# Editing a minibinder against RNA polymerase subunit sigma-24

The target, from Flavobacteriales sigma-24: METDNHKKLQAFFKQEYQILTQYVNGRIRANTQRDAEDIIQDVALKLFSGADRYAPIQNVAGFVYRSIKNKIVDVMRKNGRNPRMESIEEAQVPEFAQSLNFSNAGETDAQMEKKLVTAIHQLKPMYRDIILAIDFEGYSYREIAEETGIPEGTLMSQRHRAIAQLYKKMEIEILSK

The starting binder: SARRSFLRARVLLARRRYRELKREGASRAALSRIRIGVFEMLSRFAESDGETDELFEEFQRDL

Folding the sequences together gives this model.
Amino acid sequence: METDNHKKLQAFFKQEYQILTQYVNGRIRANTQRDAEDIIQDVALKLFSGADRYAPIQNVAGFVYRSIKNKIVDVMRKNGRNPRMESIEEAQVPEFAQSLNFSNAGETDAQMEKKLVTAIHQLKPMYRDIILAIDFEGYSYREIAEETGIPEGTLMSQRHRAIAQLYKKMEIEILSK
Amino acid sequence: SARRSFLRARVLLARRRYRELKREGASRAALSRIRIGVFEMLSRFAESDGETDELFEEFQRDL
């Protein structure tokens, strides 16, 4: 008899396998789709083997995504990649949360959302498109590079400039730490 | 806090984009891509797994 957690995991992996594979492939430098599938299969094996012992899973998507993120980090460390280096590159791009000027701290969530939407729509199409793809639609630089023919390094530089323009339009100061 | 307010604003914008694409007939894969991206953002910038889970649940509520 399958547990409730087992049924939740089974339904989730059945529906999401292909997009999970694409996600993992975009985060690791896999030579083939097989390496990404191996990661997903390893995560699935671990989660199904533990399903009877977990507390009832309230949010299956979050549970699985966290496990996949942890596995990606482990795989990158074993391959001699420095996960901190990838985080450092992204951290050198202005962080939305950590770079905010507290002088704007009195805004409501709705006012902040409106400012963000307005600022994104005011960006040049190139800058708007990269921010939407990366920061809101879940694409990786690798996926965009494969689709557009634009090198990943160029896309990273474009996003860096796009975020700087976004902050300028939102009138947010970037605080030095 | 300003950090949490801005993080939540990003969640609400992604939620708006999700609903817009769903209304326009976007594929399940495209919608799932947004959902994965929201979780990734939260796991990077939230102060704890608890805050990640809270805001991710808010993203998914009534979609």

Every structure and effect here is a model's prediction, untested by experiment.

## Arg33 to Ile

Could you say whether editing the binder's Arg33 to Ile should favour binding? No, it is predicted to be highly unfavourable. Arg33 forms a salt bridge with the target's Glu143, hydrogen-bonds to Gln22 and rests against Ile19, Glu137 and Tyr139. Ile lacks its charge and reach, which may explain why no reliable pose emerges.

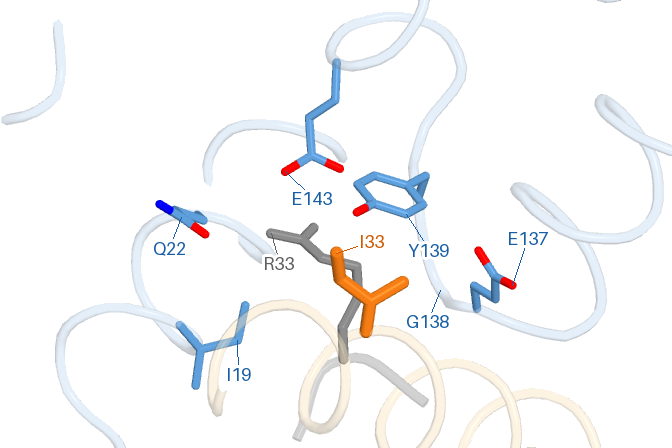
Arg33 to Ile near Gln22 and Glu143, overlaid on the earlier pose, with the old side chain gray, the new orange and the target's residues blue. Here and below, any dashes link polar atoms that lie close in one sampled model; a bond that most other predictions lack is treated as absent in the text.

## Leu12 to Pro, Arg33 to Met, Arg35 to Lys, Ile36 to Asp

Would these edits make predicted binding better or worse? Much worse, with no dependable pose. Pro can disrupt the first helix, Met lacks Arg33's charge, and Asp puts charge where Ile36 meets the target's Tyr23 and Tyr65. Lys might retain Arg35's salt bridge to the target's Glu16, but the effects cannot be separated.

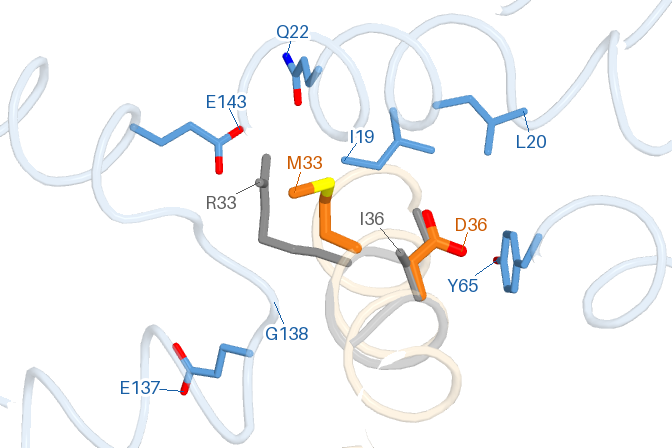
Arg33 to Met and Ile36 to Asp, overlaid on the earlier pose near Gln22, Tyr65 and Glu143.

## Ala9 to Arg

True or false: Ala9 to Arg is predicted to favour binding. False; it strongly disfavours it. Ala9 nestles against the target's Met112 and Glu113, and the variant finds no convincing pose. Arg could pair with that glutamate, but probably lacks room.

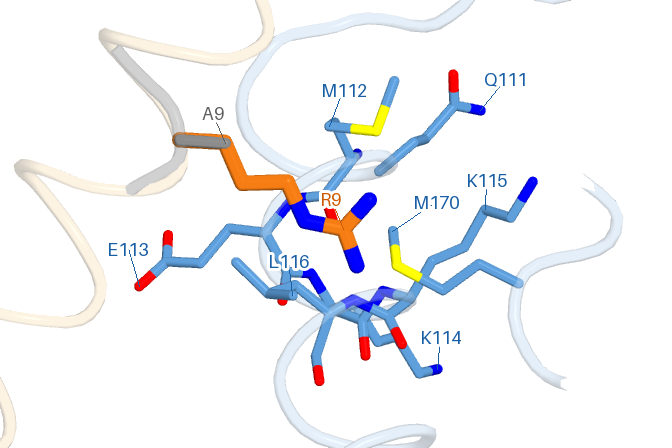
Ala9 to Arg, overlaid on the earlier pose beside Met112 and Glu113.

## Arg33 to Glu

Would Arg33 to Glu strengthen the modelled grip? No, it greatly weakens it, leaving the pose uncertain. An acid replaces the partner of the target's Glu143, inviting repulsion. Since neutral Ile also fares badly, losing arginine probably matters in itself.

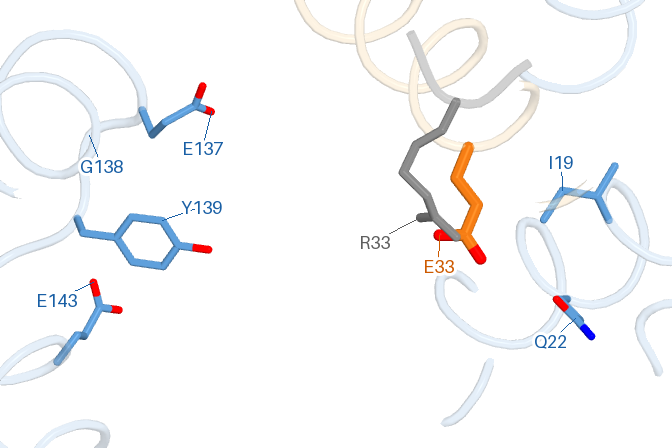
Arg33 to Glu near Gln22, Glu137 and Glu143.

## Arg16 to Asn, Glu40 to Asn, Arg44 to Lys, Glu57 to Asp

Is this variant predicted to bind more tightly or loosely than the incumbent, still the starting design? Far more loosely, without a credible pose. Neutral Asn cannot preserve the salt bridges from Arg16 to the target's Glu113 or from Glu40 to its Arg27, a plausible cause. The other edits conserve charge.

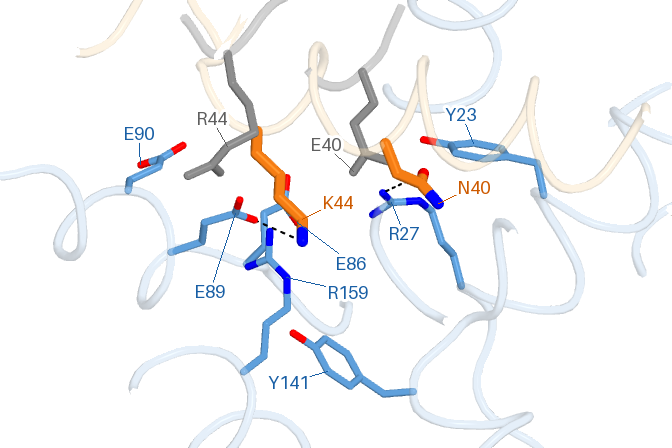
Arg44 to Lys and Glu40 to Asn near Tyr23, Arg27 and Glu90.

## Ile36 to Phe, Phe39 to Leu, Glu40 to Asp, Phe56 to Asn

True or false: these edits change predicted binding very little. False; it deteriorates. The binder sits differently, and none of the replacements holds a lasting contact. Ile36, Phe39 and Phe56 all pack on the target's Tyr65, so reshaping them together may spoil that fit.

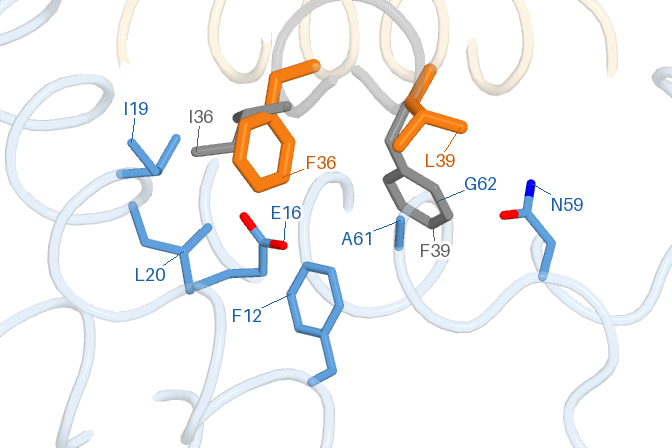
Phe39 to Leu and Ile36 to Phe near Ile19, Ala61 and Gly62.

## Ala29 to Glu

Might Ala29 to Glu be favourable? Yes, predicted binding improves, and this variant becomes the incumbent. Both side chains merely graze the target's Ile19, so the contacts do not explain the gain.

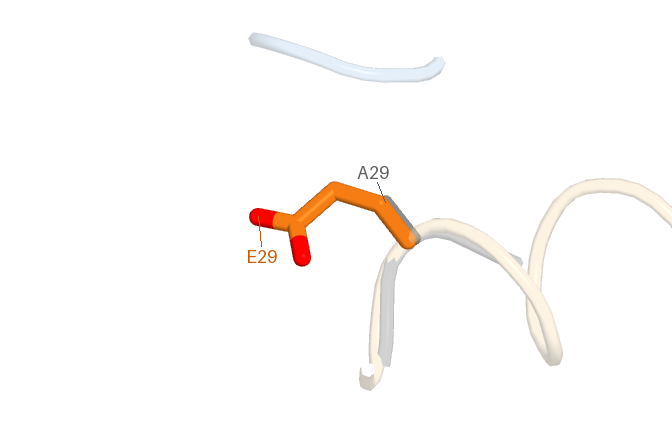
Ala29 to Glu, with no target residue close enough to draw.

## Phe6 to Leu

Should we expect better or worse binding after Phe6 to Leu? Neither; it looks similar, and the incumbent stays. Phe6 touches the target's Phe96, Leu100, Met112, Leu116 and Met170, whereas the smaller Leu keeps only Phe96. A new salt bridge from the binder's Arg44 to the target's Glu86 may compensate.

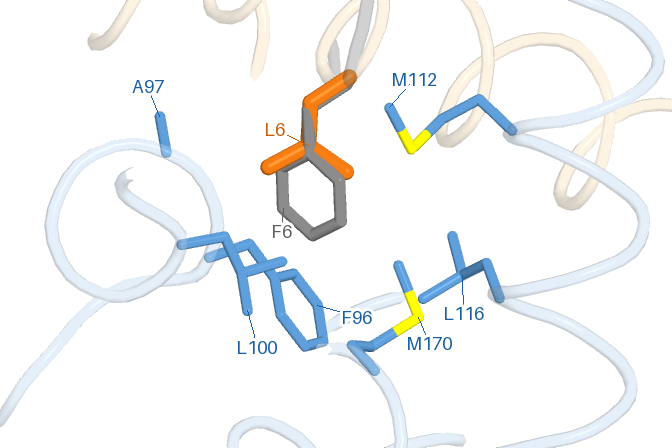
Phe6 to Leu near Phe96, Leu100, Met112 and Met170.

## Leu12 to Tyr, Leu13 to Ile, Glu40 to Leu, Arg44 to Asp

True or false: this combination should favour binding. False; predicted binding falls sharply and no pose is trustworthy. Leu cannot keep Glu40's salt bridge to the target's Arg27, and Asp reverses the charge facing its Glu90. Ile may also fit poorly where Leu13 meets the target's Leu116, Val117 and Phe136.

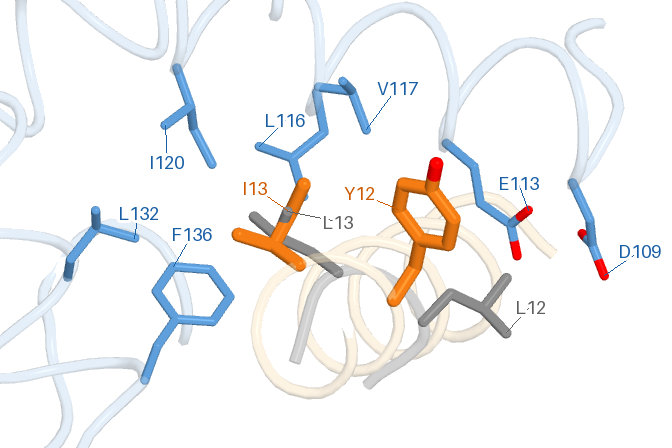
Leu13 to Ile and Leu12 to Tyr near Glu113, Leu116 and Phe136.

## Ala2 to Gln

Would Ala2 to Gln strengthen the grip? No, predicted binding stays roughly level, and the edit is dropped. This peripheral position goes from brushing the target's Leu100 to brushing Phe102 and Asn104. The binder's Arg10 loses contact with the target's Asp135 and Phe136 at no evident cost.

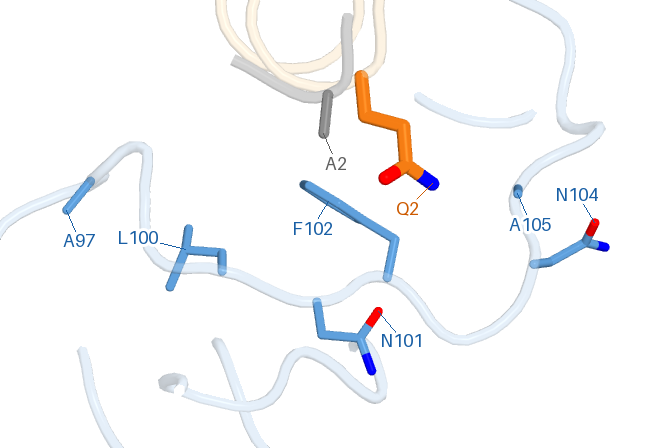
Ala2 to Gln near Leu100, Phe102 and Asn104.

## Phe45 to Trp

Does Phe45 to Trp give a tighter or looser binder in the model? Looser. Neither ring touches the target consistently, so the effect seems indirect. The pose shifts, separating the binder's Phe6, Arg33 and Arg35 from packing partners Phe96, Glu137 and Tyr65 on the target, respectively.

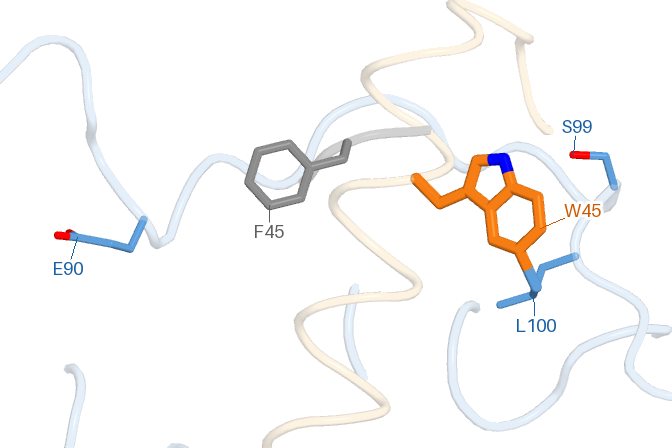
Phe45 to Trp near Glu90, Ser99 and Leu100.

## Phe6 to Ile, Arg44 to Gly

True or false: this pair barely changes predicted binding. False; it improves greatly, giving a new incumbent. The binder shifts, and Ile6 leaves the target's Phe96 patch for Tyr167, Met170 and Ile174, a largely hydrophobic surface suited to its branched side chain. Gly44 gives up the salt bridge to the target's Glu90, while the binder's Arg10 reaches the target's Ile163 and Tyr167. The new seating may explain the gain, but neither edit can claim it alone.

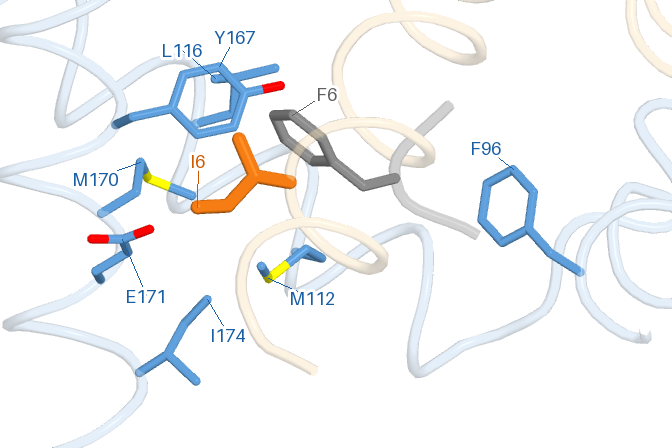
Phe6 to Ile near Tyr167, Met170 and Ile174.

## Leu13 to Tyr, Asp49 to Ser

Could these edits be favourable? No, the prediction is much worse, with no settled pose. Tyr may crowd Leu13's niche among the target's Leu116, Val117 and Phe136, while Ser removes an acid beside its Arg66. Either could contribute.

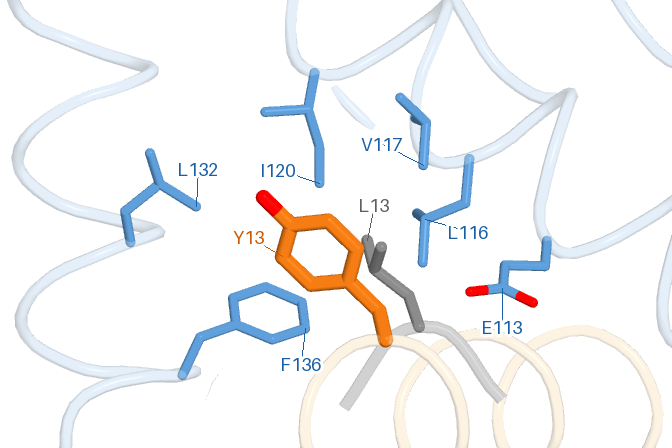
Leu13 to Tyr near Leu116, Val117 and Phe136.

## Leu12 to Ala, Glu58 to Met

Is predicted binding better or worse after this pair? Neither, so the incumbent remains. Ala surrenders Leu12's packing on the target's Phe102, Ala105 and Asp109, and Met58 makes no lasting contact. The pose shifts and the binder's Arg10 pairs with the target's Asp135, perhaps offsetting the losses.

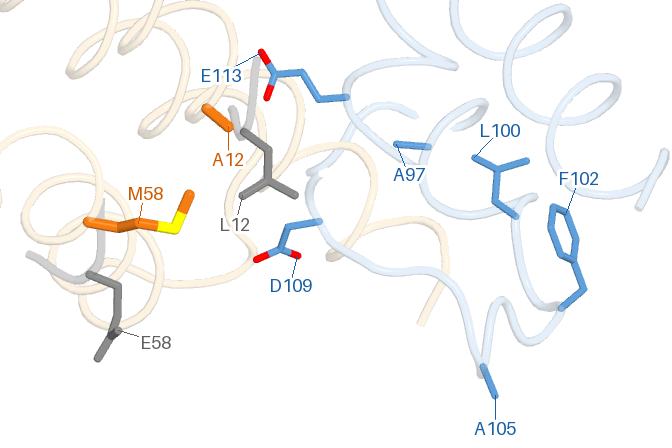
Leu12 to Ala and Glu58 to Met near Phe102, Ala105 and Asp109.

## Arg15 to Tyr, Ile34 to Leu, Ile36 to Lys, Glu54 to Leu

True or false: these edits should favour binding. False; predicted binding drops steeply, and no reliable pose remains. Lys puts charge into Ile36's contact with the target's Tyr23 and Tyr65, a likely liability. Yet Arg15 and Ile34 also touch the target, at Phe102 and Gly138, so the cause is uncertain.

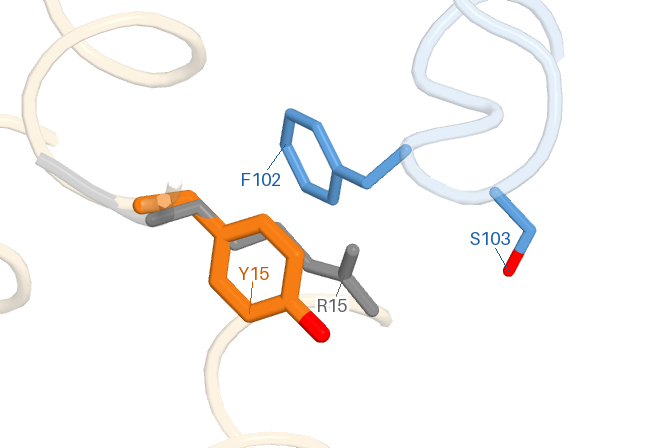
Arg15 to Tyr, overlaid on the earlier pose beside Phe102 and Ser103.

## Arg10 to Tyr, Phe39 to Met, Glu40 to Asp, Asp49 to Glu

Would these edits strengthen the predicted grip? Yes, and all carry forward. Arg10 sits near a like charge, the target's Arg159. Neutral Tyr removes that repulsion, packs among the target's Leu116, Phe136, Ile163 and Leu166, and hydrogen-bonds to Asp135. Asp40 keeps the salt bridge to the target's Arg27 and adds Arg159, while Met39 and Glu49 stay on the target's Tyr65 and Arg66, respectively. Better packing and charge matching plausibly share the credit.

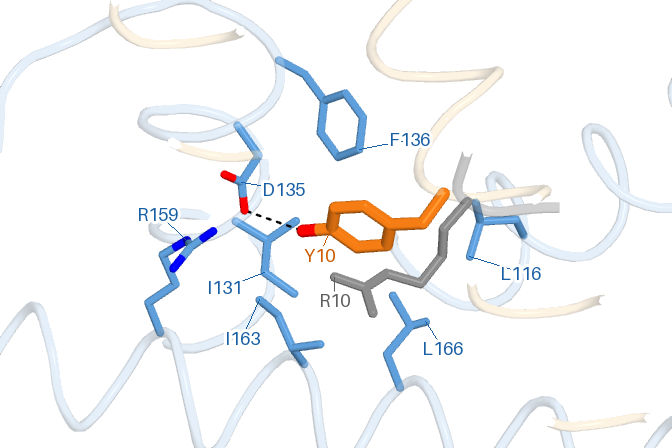
Arg10 to Tyr near Asp135, Phe136, Arg159 and Ile163.

## What the predictions favour

The best design, predicted to bind far better than the start, is: SARRSILRAYVLLARRRYRELKREGASREALSRIRIGVMDMLSGFAESEGETDELFEEFQRDL

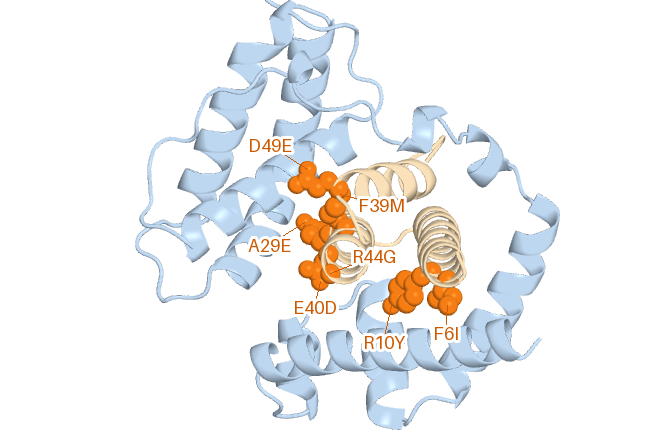
The final complex, with the target pale blue, the binder pale orange and side chains that differ from the start as orange spheres.

On the binder's first helix, the predictions favour hydrophobic packing: Ile6 against the target's Met170 and Ile174, small Ala9 against Met112, and Tyr10 and Leu13 against Leu116 and Phe136. Arg16 and Arg17 complement the target's Glu113 and Glu137.

Farther along, the binder's Ile36, Met39 and Phe56 offer nonpolar surfaces to the target's Tyr65. Arg35 pairs with the target's Glu16, and acids at binder positions 40 and 53 meet its Arg27, Arg159 and Arg66. Glu29 and Gly44 remain, though their contacts reveal little.

The clearest warnings, from single edits, are against replacing Arg33 (finally beside the target's Gly138 to Ser140), putting bulky Arg at position 9, or enlarging Phe45 (finally against its Ile163). Grouped edits suggest, less firmly, keeping Leu13, leaving position 36 uncharged and preserving the acid at 40.